Mutations in a minibinder against electron transfer flavoprotein subunit alpha

The starting design is a 65-residue minibinder that lays its helix and the preceding loop across strands, loops and a C-terminal helix of the target, electron transfer flavoprotein subunit alpha. All structures and outcomes here are computed, and none has been tested experimentally.

Target sequence: MPALVIAEHDNSYLKTSTLNTITAATLCSDEIHILIIGYNIEKVILDAKKVNNIKKILLVDSLYFSNNLPENIAAQISVIASNYSHILAPATIYGKNILPRVAALLNVMQISEITKVCNPSTFERPIYSGRIIATVQSTDIIKVITVRATNFISAKKEGNKAIIHIISKINYFSNTASIFISRELIKSKRPELTSAKIVVAGGRGLGSSKNFKILEGLADKLNAAIGASRAAVDAGYISNNLQIGQTGKIVAPQLYIAIGISGAIQHLSGMKDSKIIVAINQDEDAPIFDISDYGLVGDLFEIIPKFIKYLN

Starting binder sequence: MRYKAESYTLTPDEETGLYSVEAKYKDENGKRRIHRFKNKVSKESAIALAYLFVVHFGPGPINID

Predicted complex (target, then binder):
């Protein structure tokens, strides 16, 4: 029976870890198939056709896989798993998130992080944090294996005559599909700041440019534009083209959410005509509360993640 | 929690398509309170405000009339 390698790739090329995993697969079976799952991944086929010892390339190219959710990928693998004696992936974050789910769906034990293939049913793997090498023999019909890539040489790229098999039938999880399509469309473009219905603005109270990123998550959930106070721009948290205030842009959205903004008068002149103003600030004495329709006093890094959570 | 949410209601104005938003909750003394915004806003903004009430006053039914 053939061995199946689950390809880790960057949408253009196979990862080196996949090439090392292919070498491990050649020690398990005389016939090697590679499964390439993703979205807009036709270039990966061109790279896979260079790799020695591949007899079949299976392609699953769908928007459904654009965010690489392990549960979706594992469900797709399980549909074809009965055709294979071995299912192998690199012991990277990619393979470690996917193959335990495949093993669970097949009701088999995963053989984790193999360092050697002794024969098609017998493998070496590290135990006790790598201090001991165990020899494991599997009696499962289908062996689900993650490969420590650094213990195997890369497969050579001299070419193959692999049959290309396109799999058009997608095994959907219904709630997952609707959520991910919606999220991808939102991420494509944010509203223009001066015409947006919702504005999420950050101030110096966010503390760093890294922390300012929590506003991106909130804005994407709300389909909002991002703005900033002068103090946040001067602190280097964000570009000055997003500055709101007397010397920046003037906005009047349906909803203005001021996050970590004290409410200097120069800022207020840029947003005071908003229909509803919400202020979220750790400082209960912040002047922004004087013009706000609704205020939350508290830790921004507790409130904002909680808000994002409820918007799901 | 100090508050107990009862309901959050989003009501459309049929002429404008804008929404009013209100929260009904019990305060820490068990007294019923209503928070209502004066301005009506887009549906998206009203939904955002309803979830902000959930952050402040806790989980409760969100009614969209």
């Amino acid at each position: 029976m053939p061995a199946l390698v689950i390809a880790e790739h960057d949408n253009s090329y196979l990862k080196t870890s996949t090439l090392n995993t292919i070498t491990a697969a050649t020690l398990c079976s005389d016939e090697i198939h590679i499964l390439i799952i993703g979205y807009n991944i036709e270039k990966v086929i061109l790279d896979a056709k260079k790799v020695n010892n591949i007899k079949k390339i299976l392609l699953v190219d769908s928007l459904y896989f654009s965010n690489n959710l392990p549960e979706n990928i594992a469900a797709q693998i399980s549909v074809i798993a009965s055709n294979y004696s071995h299912i192998l992936a690199p012991a990277t974050i990619y393979g470690k998130n996917i193959l335990p789910r495949v093993a669970a769906l097949l009701n088999v034990m995963q053989i984790s992080e193999i360092t050697k293939v002794c024969n098609p049913s017998t493998f070496e793997r590290p135990i006790y944090s790598g201090r001991i090498i165990a020899t494991v023999q599997s009696t499962d019909i289908i062996k689900v294996i993650t490969v420590r890539a650094t213990n195997f040489i890369s497969a050579k790229k001299e070419g193959n005559k692999a049959i290309i098999h396109i799999i058009s039938k997608i095994n959907y999880f219904s709630n997952t599909a609707s959520i991910f399509i919606s999220r991808e469309l939102i991420k494509s473009k944010r509203p223009e700041l001066t015409s947006a219905k919702i504005v999420v603005a950050g101030g110096r109270g966010l503390g760093s440019s890294k922390n300012f990123k929590i506003l991106e998550g909130l804005a994407d959930k709300l389909n909002a534009a991002i703005g900033a106070s002068r103090a946040a721009v001067d602190a280097g948290y964000i570009s000055n083209n997003l500055q709101i205030g007397q010397t920046g842009k003037i906005v009047a959205p349906q909803l203005y959410i001021a996050i970590g903004i004290s409410g200097a008068i120069q800022h207020l002149s840029g947003m005071k005509d908003s229909k509803i103003i919400v202020a979220i600030n750790q400082d209960e004495d912040a002047p922004i509360f004087d013009i706000s329709d609704y205020g939350l006093v508290g830790d921004l890094f507790e409130i904002i993640p909680k808000f994002i959570k409820y918007l799901n | 929690m100090r508050y107990k949410a009862e309901s959050y209601t989003l009501t459309p104005d049929e002429e404008t398509g804008l929404y009013s938003v209100e929260a009904k909750y019990k305060d820490e003394n068990g007294k019923r309170r209503i928070h209502r915004f004066k301005n009506k806003v887009s549906k998206e903004s009203a939904i955002a405000l309803a979830y902000l009430f959930v952050v402040h006053f806790g989980p409760g039914p969100i009614n969209i009339d």

Binder Phe37, Leu52, Phe53, His56 and Phe57 gather around target Tyr294, while binder Tyr51, Val54 and Val55 meet target Tyr310. Each round mutates the current lead, initially this design, and is compared with it.

Round 1 makes Lys40Arg and His56Leu. Loop residue Lys40 grazes target Gln254 and Lys275, while helical His56 hydrogen-bonds to target Tyr294 and touches Leu296. When these mutations are applied, predicted binding weakens sharply, and they are dropped. The variant cannot be placed reliably on the target. Leucine's inability to make the hydrogen bond is one possible cause.

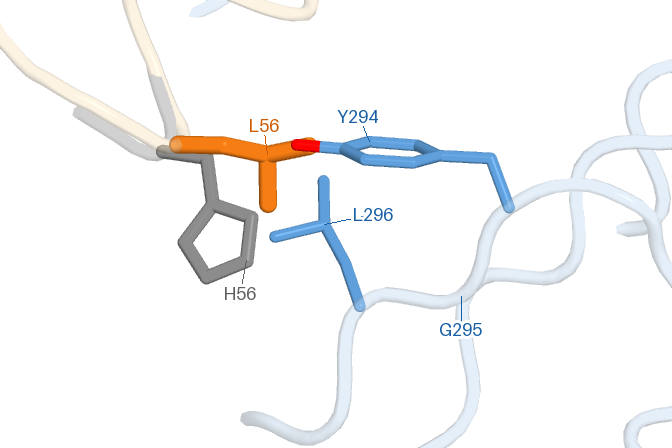
His56Leu near target Tyr294 and Leu296, overlaid on the earlier pose, with the old side chain gray, the new one orange and target residues blue. Only one of the repeated predictions is pictured each time, with dashes for its possible hydrogen bonds; a bond that most other predictions lack is treated as absent in the text.

Round 2 makes Tyr51His and Ile64Leu. Tyr51 lies against Phe307, Tyr310 and Leu311 of the target helix; Ile64, in a strand, has no lasting contact. The pair appears to improve modelled binding and becomes the current lead. His51 keeps those neighbors and adds a hydrogen bond to the Tyr310 backbone. Since Leu64 stays off the interface, the smaller polar ring is the likelier contributor.

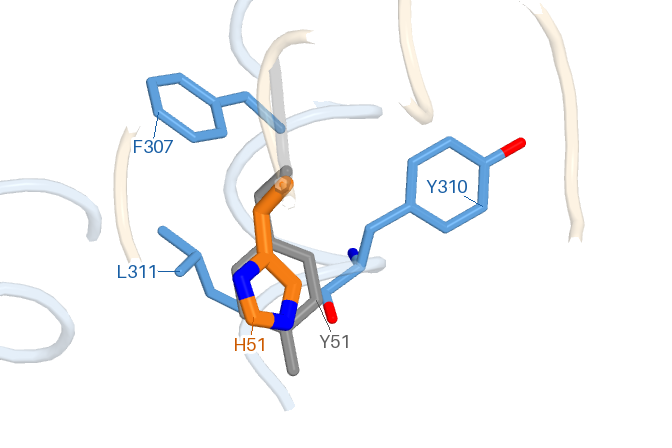
Tyr51His beside target Phe307, Tyr310 and Leu311.

Round 3 makes Asn39Lys, Val54Gln and His56Glu. In the loop, Asn39 touches target Ile276; on the helix, Val54 touches target Tyr310 and His56 bonds to Tyr294. For this combination, the model expects binding to rise greatly, and all three are kept. Lys39 adds a salt bridge to target Asp293, replacing one from binder Lys38, while Gln54 and Glu56 preserve their predecessors' contacts. Binder Val55 gains target Leu296, and Pro59 gains Tyr310. Lysine plausibly suits its site by combining nonpolar length with a positive tip, though no mutation is isolated.

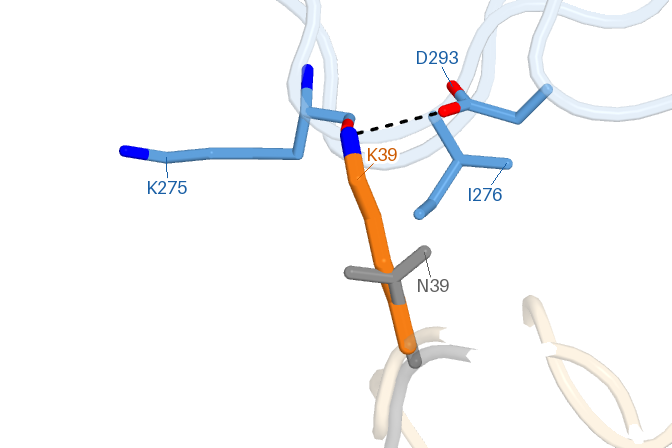
Asn39Lys with target Lys275, Ile276 and Asp293.

Round 4 makes Ser45Thr, Ala48Ile and Gln54Met along the helix. Ser45 touches target Leu255, Ala48 scarcely reaches Leu222, Leu255 and Phe307, and Gln54 rests on Tyr310. In silico, affinity improves, and this variant becomes the current lead. Ile48 now packs against target Leu222 and Leu255, Met54 stays on Tyr310, and Thr45 makes only glancing contact. Filling the hydrophobic space beside alanine is a likely explanation.

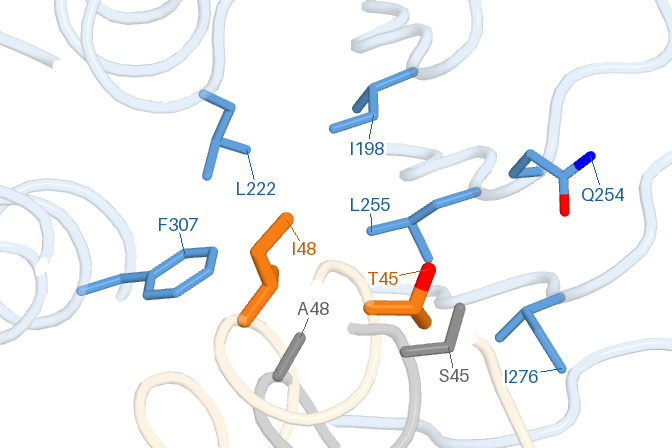
Ala48Ile and Ser45Thr among target Leu222, Gln254, Leu255, Ile276 and Phe307.

Round 5 makes His35Tyr and Phe37Leu. Strand residue His35 sits against target Tyr294, and loop residue Phe37 against Ile276 and Asp293. With these in place, binding holds about steady in the model, so the current lead stays. Tyr35 retains target Tyr294, while Leu37 keeps only Asp293. A new hydrogen bond from binder Lys39 to the target Lys275 backbone may offset the lost packing.

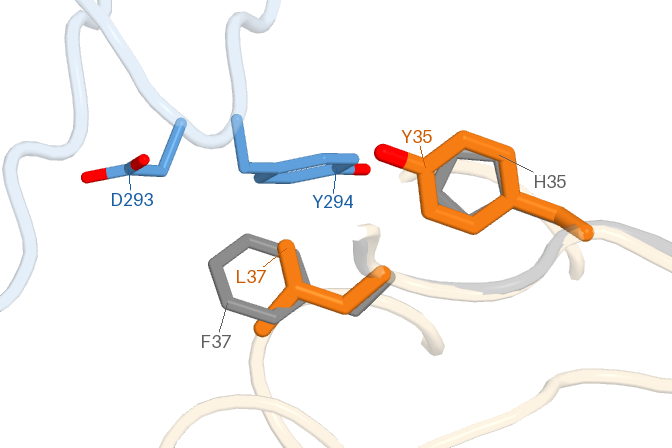
Phe37Leu and His35Tyr near target Asp293 and Tyr294.

Round 6 makes Ser7Ala, Lys43Leu and Asp65Asn, in a strand, the helix and the tail respectively. None of the original residues touches the target consistently. The expectation is that binding is essentially unchanged, and the mutations are not adopted. Although the pose shifts, the replacements also stay off the interface, which probably explains their neutrality.

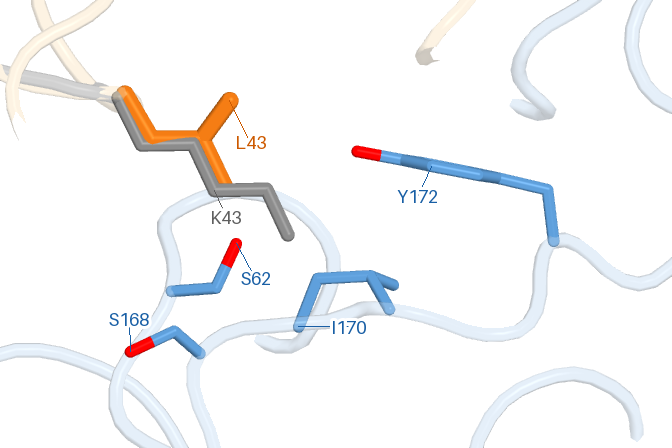
Lys43Leu with target Ser168, Ile170 and Tyr172.

Round 7 makes Phe37His and Leu49Glu. Phe37 contacts target Ile276 and Asp293, and helical Leu49 just reaches Val278. Once both are applied, binding should weaken severely according to the model, and the variant is discarded. His37 only brushes target Asp293, and Glu49 only brushes Ile276. Lost loop packing and a charge beside a hydrophobic surface could both be costly.

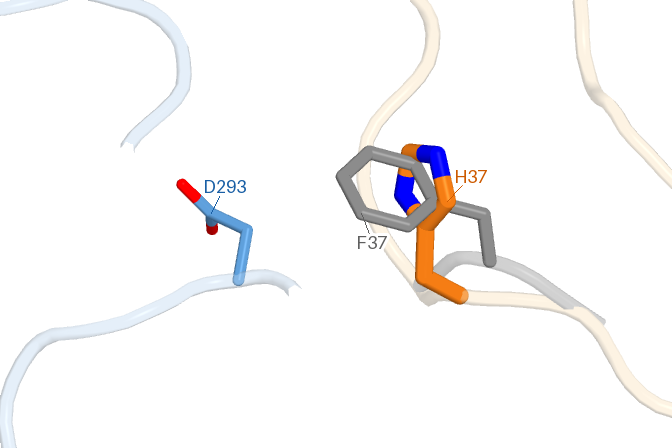
Phe37His beside target Asp293.

Round 8 makes Phe53Leu, Met54His and Phe57Ala. Phe53 rests on target Tyr294, Phe57 grazes it, and Met54 contacts Tyr310. This set appears to impair predicted binding greatly and is not kept. Leu53 and His54 retain their partners, but Ala57 loses contact and the pose shifts. Binder Arg2 gains a salt bridge to target Asp290, while His35 and the Glu56 hydrogen bond both lose target Tyr294. Removing two rings may undermine the cluster around that tyrosine.

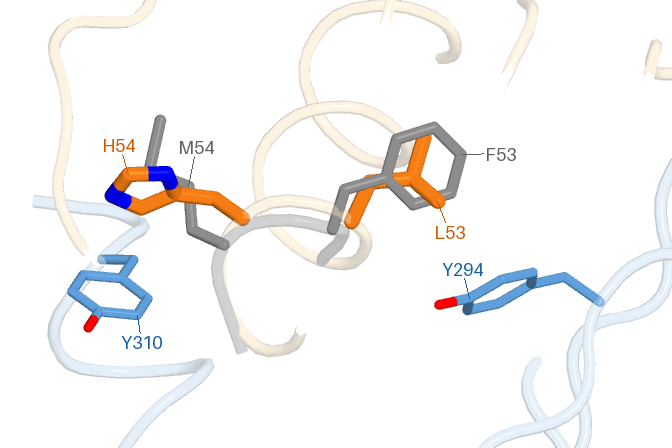
Met54His and Phe53Leu with target Tyr294 and Tyr310.

Round 9 makes His35Met and Glu56Ile. His35 touches target Tyr294, and Glu56 hydrogen-bonds to it while contacting Leu296. Here the model expects binding to fall, and the current lead stands. Met35 leaves the interface, Ile56 keeps only target Leu296, and binder Leu52 loses Val278 and Leu296. Together with round 1, this suggests that position 56 needs a hydrogen-bonding group.

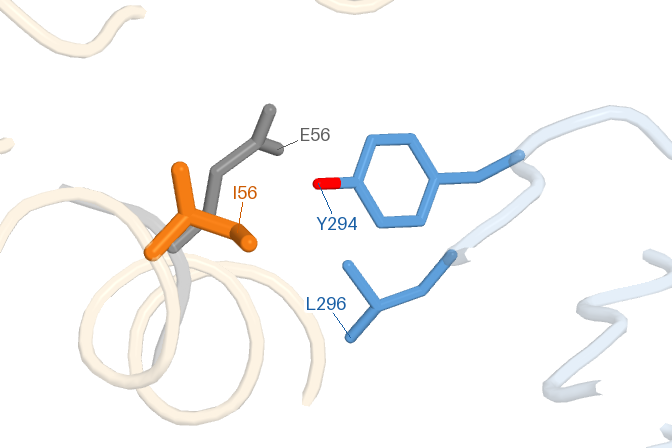
Glu56Ile beside target Tyr294 and Leu296.

Round 10 makes His51Leu and Phe53Ala. His51 contacts target Tyr310 and Leu311, and Phe53 contacts Tyr294. Computed affinity declines relative to the current lead, which is retained. Leu51 keeps only target Tyr310, Ala53 hardly reaches Tyr294, and in the shifted pose binder Phe37 loses both partners. Thinner packing at both sites probably loosens the fit.

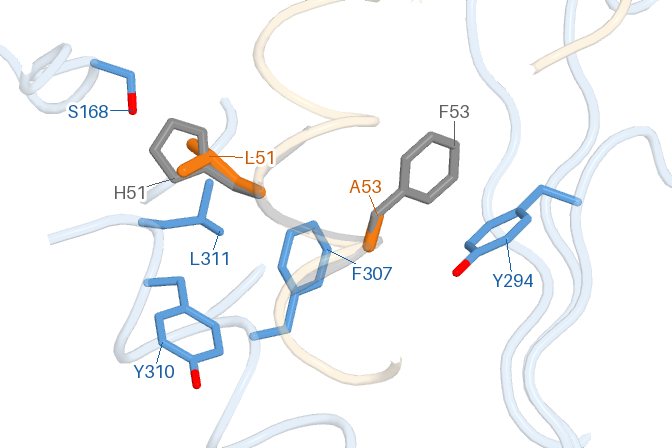
His51Leu and Phe53Ala with target Tyr294, Phe307, Tyr310 and Leu311.

Round 11 makes Lys39Asn, His51Lys and Met54Val. Lys39 touches target Ile276 and pairs with Asp293, His51 touches Tyr310 and Leu311, and Met54 touches Tyr310. With these tried together, binding drops in the model, and they are set aside. Asn39 keeps only target Ile276, leaving the salt bridge to binder Lys38. Lys51 and Val54 hold their contacts, but binder Pro59 loses target Tyr310. The result may mean that Lys38 is an imperfect substitute for Lys39.

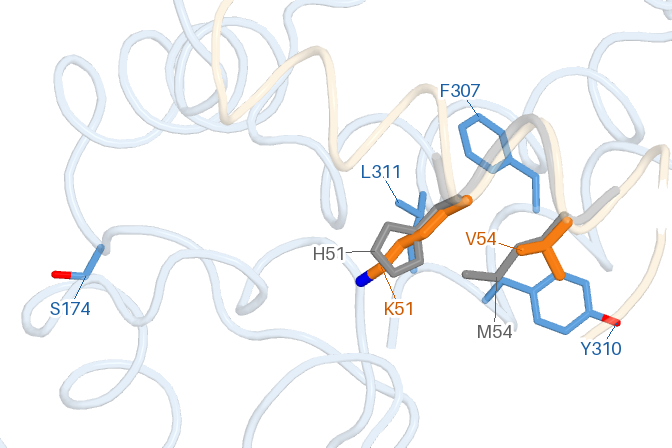
His51Lys and Met54Val near target Phe307, Tyr310 and Leu311.

Round 12 makes Phe37Tyr and Lys39Asp. Both original loop residues contact target Ile276 and Asp293, with Lys39 forming the salt bridge. The prediction is that binding weakens greatly, and neither mutation is carried forward. Both replacements lose target Ile276, and Asp39 brings a negative charge close to Asp293. Repulsion is a likely contributor, even though binder Lys38 again takes over the bridge.

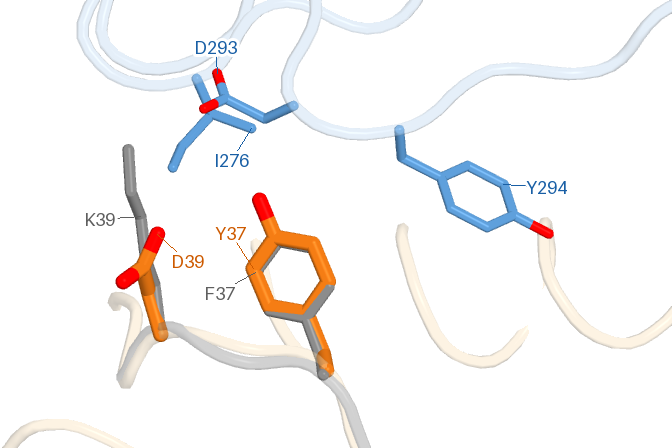
Phe37Tyr and Lys39Asp with target Ile276, Asp293 and Tyr294.

Round 13 makes Glu44Ile, Phe53Leu and Phe57Ile on the helix. Glu44 grazes target Ile198, Phe53 rests on Tyr294, and Phe57 brushes it. When these are applied, predicted binding weakens, so the current lead remains. The pose shifts, with Ile44 meeting target Ile181 and Glu184. Leu53 keeps target Tyr294, but Ile57 and binder His35 lose it. As in round 8, new contacts elsewhere seem not to compensate for replacing both phenylalanines.

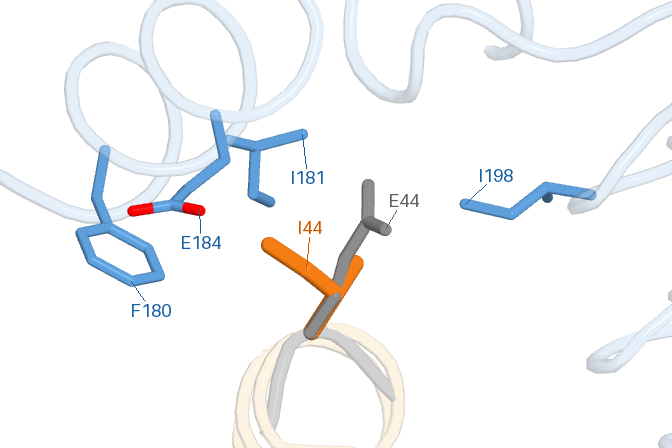
Glu44Ile with target Phe180, Ile181, Glu184 and Ile198.

Round 14 makes His51Gln, Gly58Ser and Pro59Asn. His51 contacts target Tyr310 and Leu311. In the loop after the binder helix, Gly58 has no stable contact and Pro59 rests on target Tyr310. These mutations appear to impair modelled binding severely and are rejected. The binder adopts a different pose, in which Gln51 keeps its partners but neither Ser58 nor Asn59 engages the target. Glycine and proline have unusual backbone preferences, so replacing them may reshape the turn.

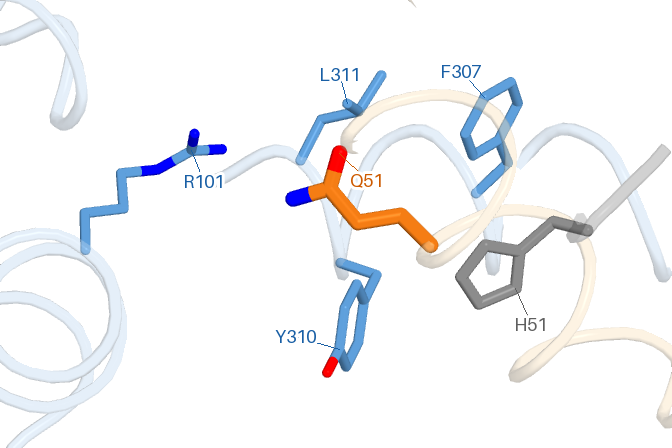
His51Gln beside target Phe307, Tyr310 and Leu311.

Round 15 makes Lys39Arg, Leu52Met and Phe53Tyr. Lys39 pairs with target Asp293, Leu52 sits among Val278, Tyr294, Leu296 and Phe307, and Phe53 touches Tyr294. For this variant, the model expects binding to fall steeply, and it is not adopted. Arg39 keeps the salt bridge, Met52 trades target Tyr294 for Ile280, and Tyr53 adds a hydrogen bond to the Gly295 backbone. Binder His35 and Phe37 lose their contacts, but the contacts alone do not clearly explain so large a decline.

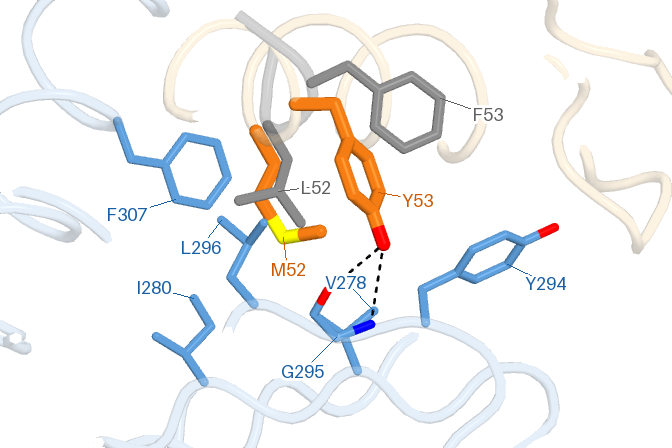
Leu52Met and Phe53Tyr among target Val278, Ile280, Tyr294, Gly295, Leu296 and Phe307.

The best design overall comes from round 4 and carries Asn39Lys, Ser45Thr, Ala48Ile, Tyr51His, Val54Met, His56Glu and Ile64Leu. Its interface is modelled with confidence, and its predicted binding is far better than that of the starting design.

Final binder sequence: MRYKAESYTLTPDEETGLYSVEAKYKDENGKRRIHRFKKKVSKETAIILAHLFMVEFGPGPINLD

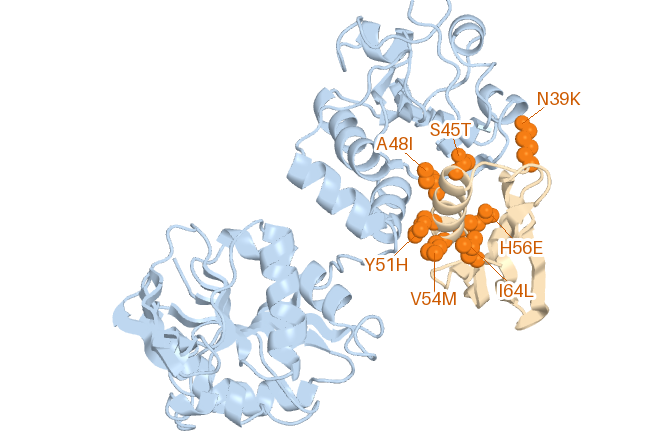
The whole final complex, with the target pale blue, the binder pale orange and side chains that differ from the start as orange spheres.

Because mutations came in groups, preferences at single positions remain inferences. The predictions favor a hydrophobic helix face, with binder Ile48 against target Leu222 and Leu255, and Leu52 and Val55 against Leu296 and Phe307. Around target Tyr294, they favor phenylalanines at binder positions 53 and 57, a ring at 35, and a hydrogen-bonding residue such as glutamate at 56. Target Ile276 and Asp293 are best met by lysine at 39, with phenylalanine or leucine at 37, while target Tyr310 is well covered by binder His51, Met54 and Pro59. The predictions disfavor negative charge at 39 or 49, aliphatic residues at 56, replacement of the Gly58–Pro59 turn, and new contacts gained at the expense of the cluster around target Tyr294.